# Tuning a two-helix minibinder against a PadR domain

The target is the transcription regulator PadR N-terminal domain-containing protein from Mycoplasmatota: MCYNPFGGDLMHGIIKAMLIKTLLEEHKVIGYRFKLMLKKNNIEASNGAIFYNLKKFEEQGYVKGTIEGKTKVYVLTDLGKKEFSKNLLLIPKNIEITMQELGSQMPFIDWYNHHDVIKFSQTIEKLNILLKKHVEDIK

The starting design is a 64-residue minibinder: SVILETRIMIYENMLEAISNAFKEVDRIKKDKSLSEKEKAEKIKDVYTKLFYTLKFLFQLLQML

Co-folded model of the target and the binder:
């Protein structure tokens, strides 16, 4: 079986997205503090995974590593700001609505009521179908 | 584009999370050693974790 480690792919996407968000908002990243922020969001990422992504951004010119006191700090460059600020495709409305449907059900599910649980699972399946179609469309 | 690649990766992670949750729920339903109460509690745990995973990933998409 040549399956990709699902945890590895998920972690790559999460780390990259969270790094981009932090860089746009704070203009810099400190690896240790970023790891703590991920832990607060229940995400366990190794220092290696975090710094691999920061090193790749540095190689691409999107960040620049500097030393502030005893700490290495990665500062967002003008090129990185431009690249990360590009306005890409909007999330399809049907996906947004379906996520809202899941959220509206969650606080009211009676987990011992088969009808509630089936309804929730059907909404998840609807989301699954919409996500698959969207991924095919944007690839 | 870094942003497009990142968005695709997030969507694929949402799909993987759904697939794993459905497989686990199916396994729980078929487990003859569990009472109906035990099955309901385990399914609650799976779907609750799935929902908050999906919510987090969706929020990342909205930021990009």
């Amino acid at each position: 079986m040549c399956y990709n480690p699902f945890g590895g792919d998920l972690m790559h996407g999460i780390i990259k997205a969270m790094l981009i968000k932090t860089l746009l908002e704070e203009h810099k990243v400190i690896g240790y503090r970023f790891k703590l922020m991920l832990k607060k969001n229940n995400i366990e990422a190794s220092n290696g995974a975090i710094f691999y992504n920061l090193k790749k951004f540095e190689e691409q010119g999107y960040v620049k590593g500097t030393i502030e006191g005893k700490t290495k700090v990665y500062v967002l460059t003008d090129l990185g700001k431009k690249e990360f600020s590009k306005n890409l495709l909007l999330i399809p409305k049907n996906i947004e609505i379906t996520m809202q449907e899941l959220g509206s059900q969650m606080p009211f599910i009676d987990w011992y009521n088969h009808h509630d649980v089936i309804k929730f699972s059907q909404t998840i399946e609807k989301l699954n179908i919409l996500l698959k179609k969207h991924v095919e469309d944007i690839k | 584009s870094v942003i497009l690649e990142t968005r695709i990766m997030i969507y694929e992670n949402m799909l993987e999370a759904i697939s794993n949750a459905f497989k686990e729920v199916d396994r729980i339903k078929k487990d003859k050693s569990l009472s109906e109460k035990e099955k309901a509690e385990k399914i609650k745990d799976v779907y609750t974790k799935l929902f908050y995973t999906l919510k987090f990933l969706f929020q990342l998409l909205q930021m990009l």

The site is broad and mostly helical. The binder's first helix runs past the target's Gly13, Lys16 and Ile20, and along its stretch from Ile124 to Lys139. The second meets the target's Ile14, Met99, Met106 and a loop carrying Trp111 and Tyr112.

All structures and outcomes here are computed, so experiments could tell a different story. Each variant is compared with the parent sequence, the best design so far, and replaces it only if predicted to bind better. Mutated residues belong to the binder, and the partners they touch belong to the target.

## 1. Val2Leu

Val2, near the binder's N-terminus, rests against the target's Phe57 and Tyr62. Leucine is predicted to be tolerated. It lies against Lys16 and Ile20 instead, apparently trading one patch for a comparable one.

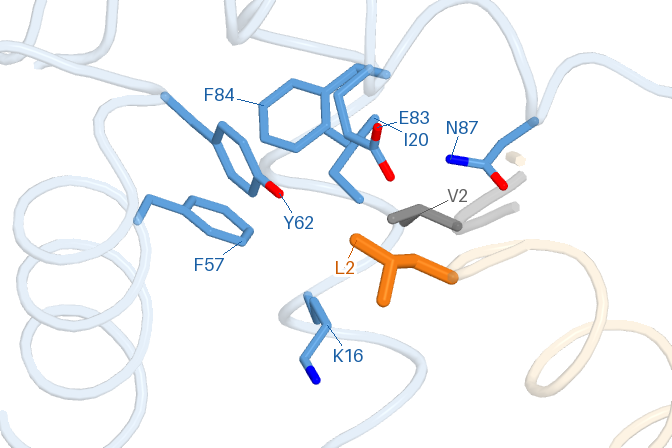
Val2Leu with target Lys16, Ile20, Phe57 and Tyr62, showing the old side chain in gray, the new in orange and the target in blue. Only one of the repeated predictions is pictured each time, with dashes for its possible hydrogen bonds; the discussion ignores those that don't recur across predictions.

## 2. Phe58Trp

Phe58, in the second helix, covers Ile91, Glu96 and Met99. Predicted binding is essentially unchanged with tryptophan. The larger ring keeps those partners and adds Ile95, suggesting spare room but little reward for filling it.

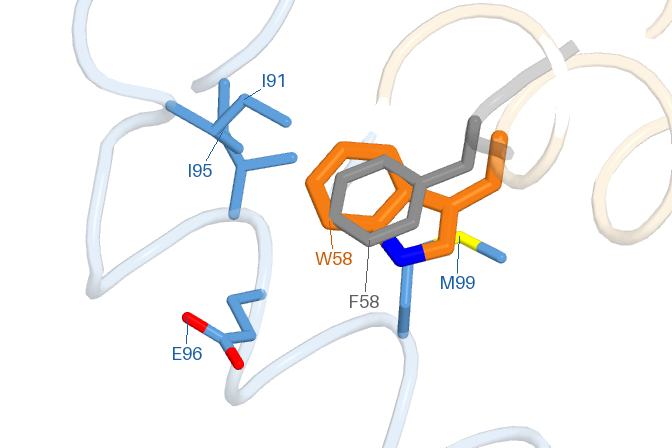
Phe58Trp with target Ile91, Ile95, Glu96 and Met99.

## 3. Glu36Gln

Glu36 only grazes the target's His114. Removing its charge is predicted to be neutral. Gln36 finds no lasting partner, so this position probably lies outside the working interface.

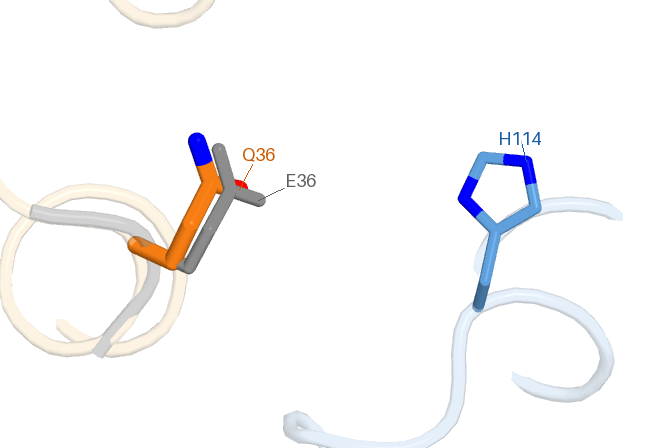
Glu36Gln with target His114.

## 4. Ile8Leu + Glu16Ile + Ala40Ile

Ile8 touches Ile138 and Lys139, Glu16 has no regular partner, and Ala40 meets Tyr112. The trio is predicted to be tolerated. Leu8 shifts to Val135 and Ile138, Ile16 stays unengaged, and Ile40 adds Trp111. The extra hydrophobic bulk seems to buy little.

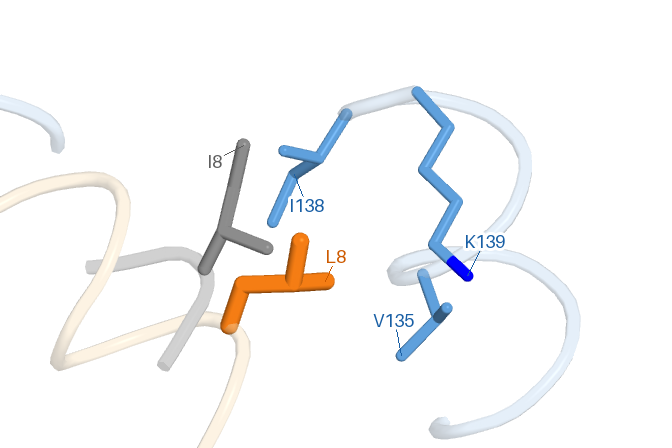
Ile8Leu with target Val135, Ile138 and Lys139.

## 5. Glu41Lys + Phe56Glu + Phe58Tyr

Glu41 hydrogen-bonds to Tyr112, Phe56 nestles against Ile14, Met18 and Ile43, and Phe58 covers Ile91, Glu96 and Met99. This variant is predicted to bind about as well as the parent. Lys41 disengages, Glu56 merely brushes Pro5 and Phe6, and Tyr58 keeps Ile91 and Met99. The contacts do not explain why these losses cost so little.

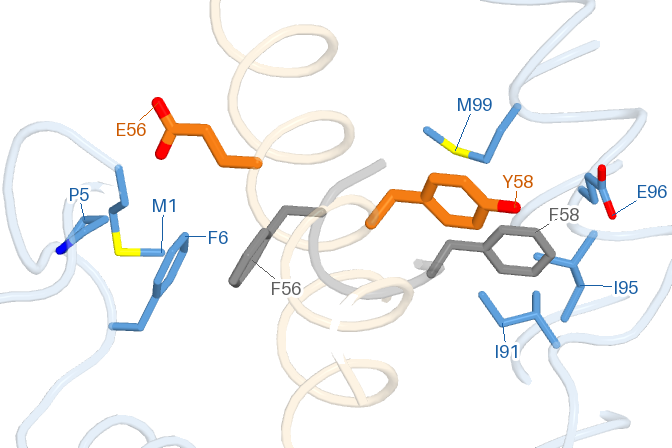
Phe58Tyr and Phe56Glu with target Pro5, Phe6, Ile91 and Met99.

## 6. Met14Leu + Lys44Arg + Leu54Met

Met14 sits on Leu131, Lys44 on Trp111 and Leu54 on Met99. Together, the swaps are predicted to be neutral. Each keeps its partner, and Met54 also reaches Leu127, as might be expected when the chemistry changes so little.

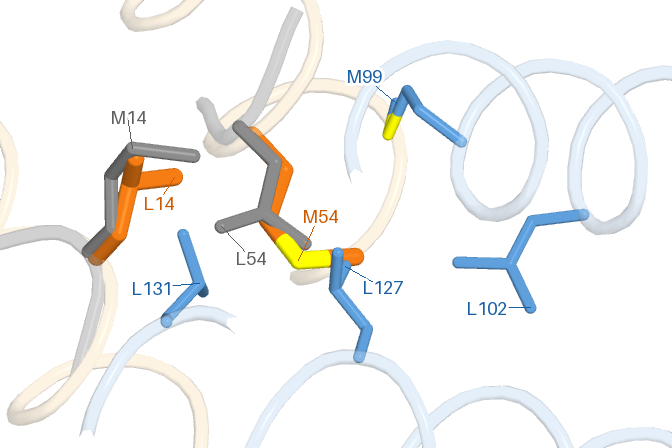
Leu54Met and Met14Leu with target Met99, Leu127 and Leu131.

## 7. Thr48Val

Thr48 leans on the target's Met106. Exchanging its hydroxyl for a methyl group is predicted to make no real difference. Val48 only skims Met106 and Trp111, probably too loosely to profit from being more hydrophobic.

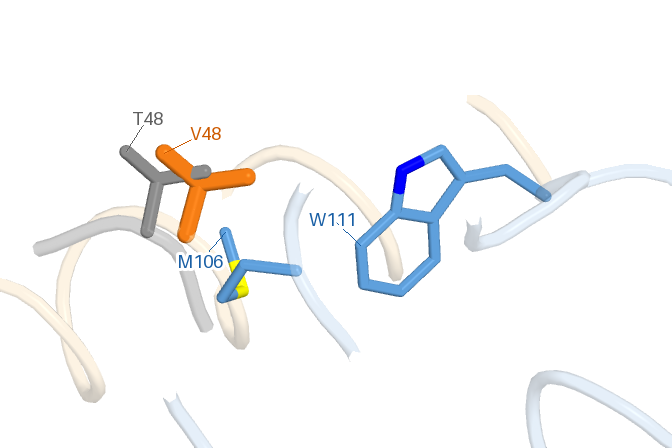
Thr48Val with target Met106 and Trp111.

## 8. Ser1Gln + Ile3Val + Phe51Leu

Ser1 hardly reaches Glu83 and Leu88, Ile3 contacts Ile20 and Phe84, and Phe51 lies over Leu102, Gly103 and Met106. Predicted binding holds steady. Gln1 forms a backbone hydrogen bond to Asn87, Val3 meets Ala17, Ile20 and Asn87, and Leu51 loses Gly103. The smaller side chains may retain enough of the packing.

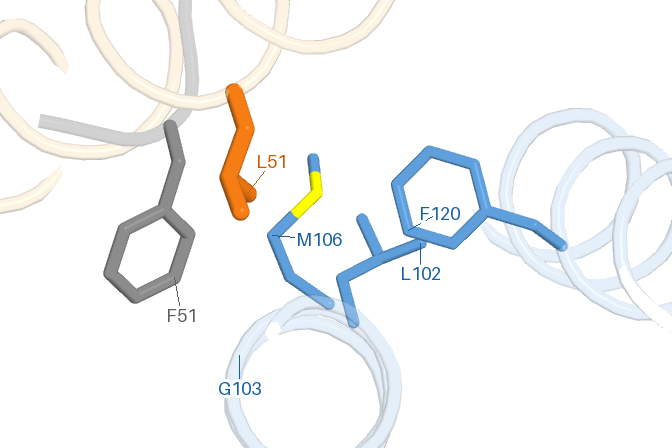
Phe51Leu with target Leu102, Gly103 and Met106.

## 9. Ile3Leu + Ile18Leu + Glu41Met

Ile3 touches Ile20 and Phe84, Ile18 spans Ile124, Leu127 and Asn128, and Glu41 hydrogen-bonds to Tyr112. The set is predicted to be tolerated. Leu3 keeps its partners, Leu18 drops Leu127, and Met41 rests on Tyr112, where nonpolar contact may substitute for the hydrogen bond.

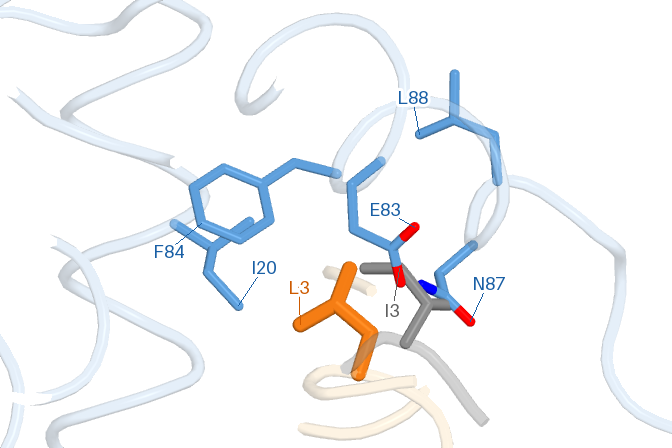
Ile3Leu with target Ile20 and Phe84.

## 10. Leu4Tyr

Leu4 contacts Ile138, near the end of the target chain. Tyrosine is predicted to neither strengthen nor weaken binding. It adds Leu89 and a hydrogen bond to the Ile138 backbone, though such a bond may only replace one made with water.

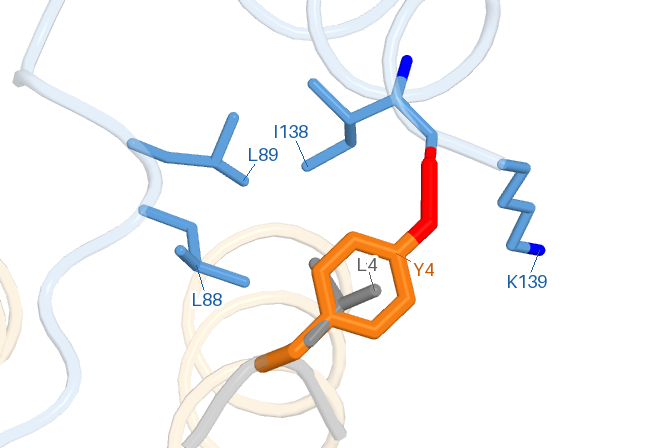
Leu4Tyr with target Leu89 and Ile138.

## 11. Tyr11Leu + Asn13Lys + Leu64Val

Tyr11 lies along Leu131, His134, Val135 and Ile138, hydrogen-bonding to His134. Asn13 bonds to the Leu10 backbone, and Leu64 touches Ile20. The combination is predicted to be neutral. Leu11 keeps only His134 and Val135, Lys13 rests on Phe6 and Leu10, and Val64 moves to Ala17. Both hydrogen bonds go, so neither appears essential.

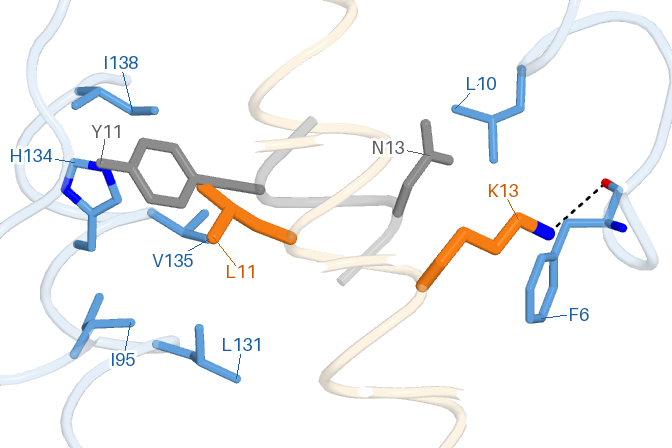
Tyr11Leu and Asn13Lys with target Phe6, Leu10, His134 and Val135.

## 12. Ile18Phe

Ile18, in the first helix, faces Ile124, Leu127 and Asn128. With phenylalanine, predicted binding stays level. The ring extends to Leu131, but the binder's Leu15 and Tyr47 lose contacts nearby, which may cancel the gain.

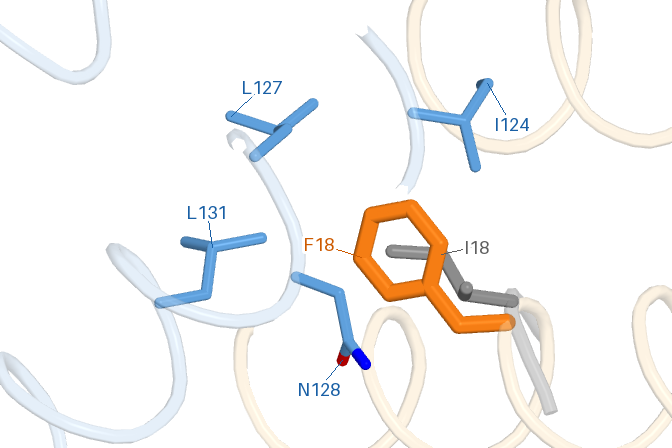
Ile18Phe with target Ile124, Leu127, Asn128 and Leu131.

## 13. Tyr11His

Tyr11 hydrogen-bonds to His134 and stretches from Leu131 to Ile138. Histidine is predicted to be tolerated. It gives up the bond and Ile138 but still touches Leu131, His134 and Val135, suggesting that this packing is enough.

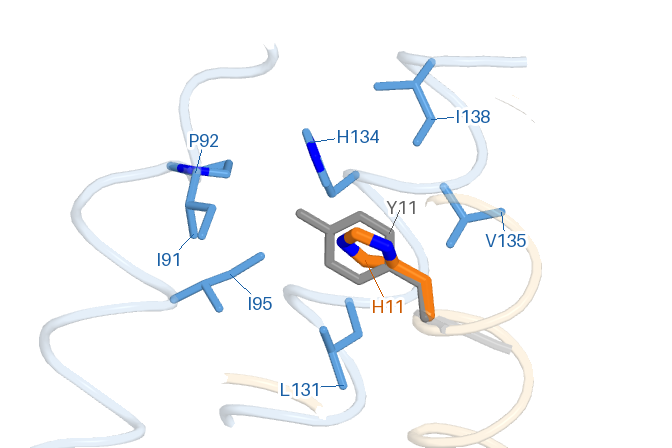
Tyr11His with target Leu131, His134, Val135 and Ile138.

## 14. Tyr11Phe + Leu15Arg + Leu64Val

Tyr11 holds its bond to His134, Leu15 lies across Asn128, Leu131 and Lys132, and Leu64 touches Ile20. The variant is predicted to bind much like the parent, still the starting design. Phe11 preserves the packing without the bond, and Val64 meets Ala17. Arg15 hydrogen-bonds to Asn128 but brings positive charge close to Lys132, effects that may offset each other.

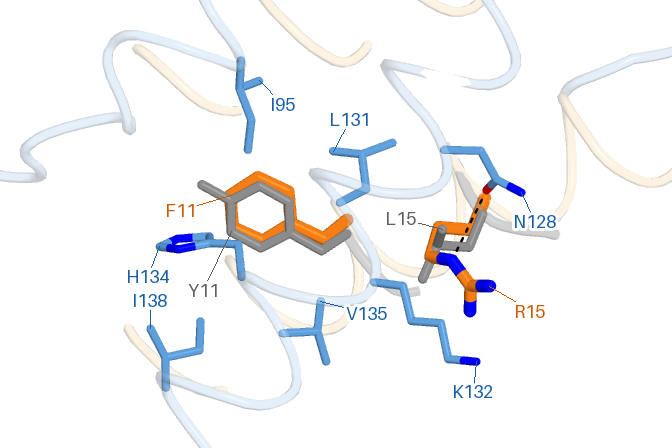
Tyr11Phe and Leu15Arg with target Asn128, Lys132 and His134.

## 15. Arg7Lys + Asn13Glu + Ala40Ser

Arg7 hydrogen-bonds to the backbone of Leu89, Asn13 does the same with Leu10, and Ala40 touches Tyr112. These mutations are predicted to strengthen binding, and all three enter the parent sequence.

Lys7 keeps the bond and also nestles against Leu89. Glu13 retains contact with Leu10 but bonds to the backbone of the target's Gly13, while Ser40 bonds to the Trp111 backbone. Gly13 lies near the start of a helix, where free backbone NH groups often suit a carboxylate. That is a plausible contribution, but no mutation here is tested alone.

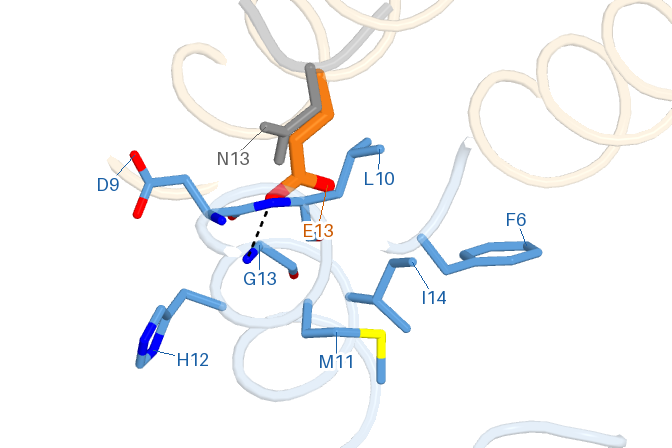
Asn13Glu with target Leu10, His12 and Gly13.

## 16. Met9Glu

Met9 rests against the target's His12 and Gly13. Glutamate is predicted to be advantageous and is carried forward. Glu9 lies along Lys16 and forms a salt bridge with it. As this is the only mutation, the likely explanation is that an opposite charge suits this lysine-bearing patch better than a neutral, flexible methionine.

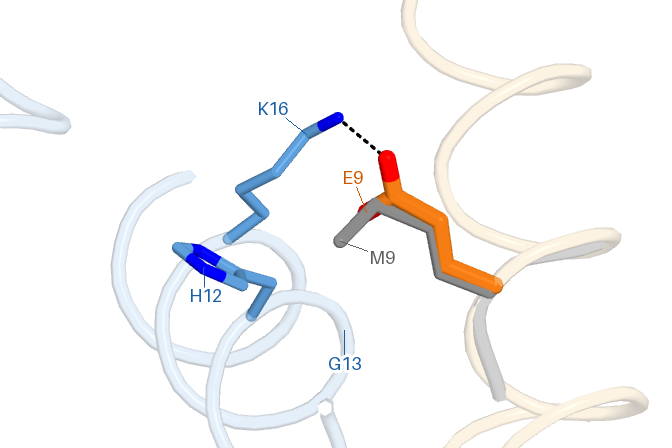
Met9Glu with target His12, Gly13 and Lys16.

## 17. Phe22Lys + Leu57Ile + Phe58Tyr

Phe22 contacts Ile124 and Glu125, Leu57 touches Ile14, and Phe58 covers Ile91, Glu96 and Met99. No clear change in binding is predicted, so the parent stays. Lys22 leaves the interface, Ile57 adds Phe6, and Tyr58 keeps the same partners. Either the ring at 22 matters little or the other changes compensate.

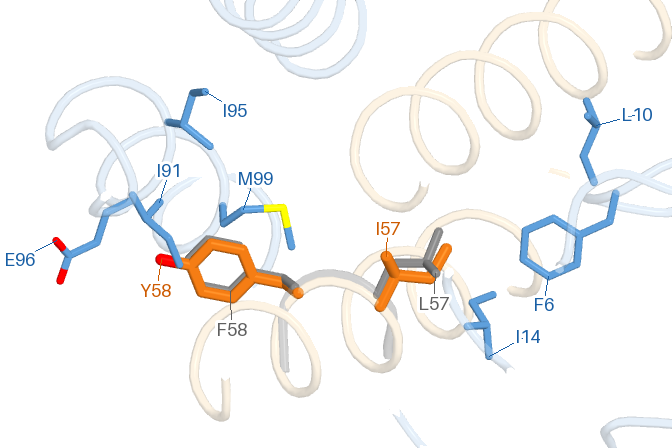
Phe58Tyr and Leu57Ile with target Phe6, Ile14, Ile91 and Met99.

## 18. Lys7Arg + Leu61Met + Leu64Glu

Lys7 now lies against Leu88 and Leu89, hydrogen-bonding to both backbones. Leu61 touches Ile91, and Leu64 sits on Ala17. This variant is predicted to weaken binding and is dropped.

Arg7 keeps only the bond to Leu89, Met61 stays on Ile91, and Glu64 barely reaches Ala17 and Leu24. A looser hold on the loop or a charge beside nonpolar residues could be responsible, though the effects cannot be separated.

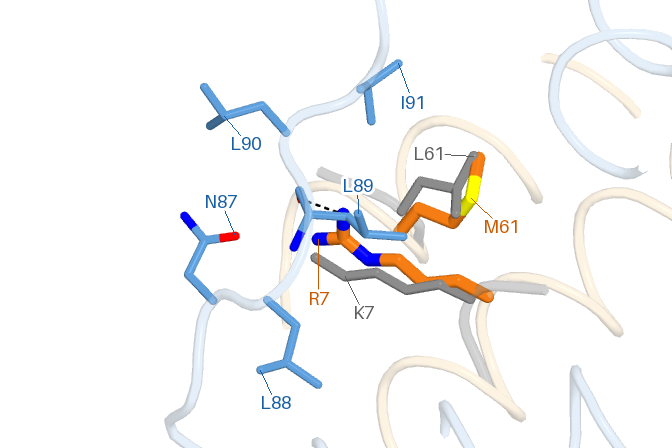
Lys7Arg and Leu61Met with target Leu88, Leu89 and Ile91.

## The final design

The best design is variant 16, carrying Arg7Lys + Met9Glu + Asn13Glu + Ala40Ser, and it is predicted to bind far better than the start: SVILETKIEIYEEMLEAISNAFKEVDRIKKDKSLSEKEKSEKIKDVYTKLFYTLKFLFQLLQML

Its modelled interface is confident. Glu13 bonds to the backbones of the target's His12 and Gly13, while Ser40 touches Tyr112 but no longer shows its hydrogen bond.

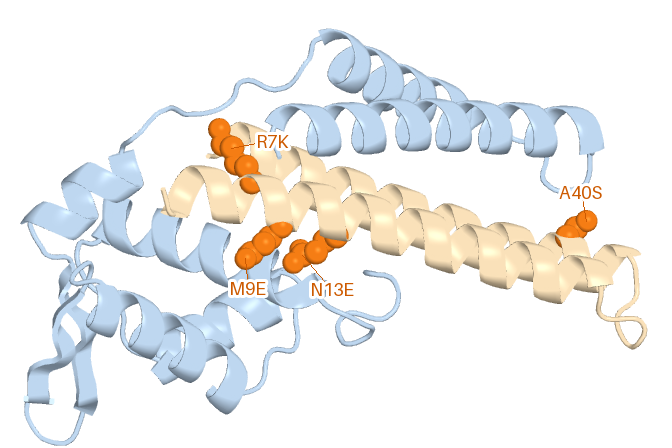
The final complex, with the target in pale blue, the binder in pale orange and the mutated side chains as orange spheres.

## What this target wants

The predictions favor a broad hydrophobic face with well-placed charges. Binder positions 11, 14, 15 and 18 line the target helix from Ile124 to Val135, while 47, 51, 54 and 58 cover Phe120, Met106, Met99 and Ile91. Aliphatic or aromatic side chains suit these surfaces, and the exact choice often matters little: position 58 accepts phenylalanine, tyrosine or tryptophan, and position 11 does not need its hydrogen bond.

The clearest preference is glutamate at binder position 9, opposite the target's Lys16. Lysine at 7, reaching the Leu88 and Leu89 backbone, glutamate at 13, facing the His12 and Gly13 backbone, and serine at 40, beside Tyr112, are favored as a group.

The predictions give no reason to enlarge side chains just to add contacts. They argue against combining arginine at 7 with methionine at 61 and glutamate at 64, so the safer choice is to keep Lys7 and leave the binder's C-terminal end hydrophobic.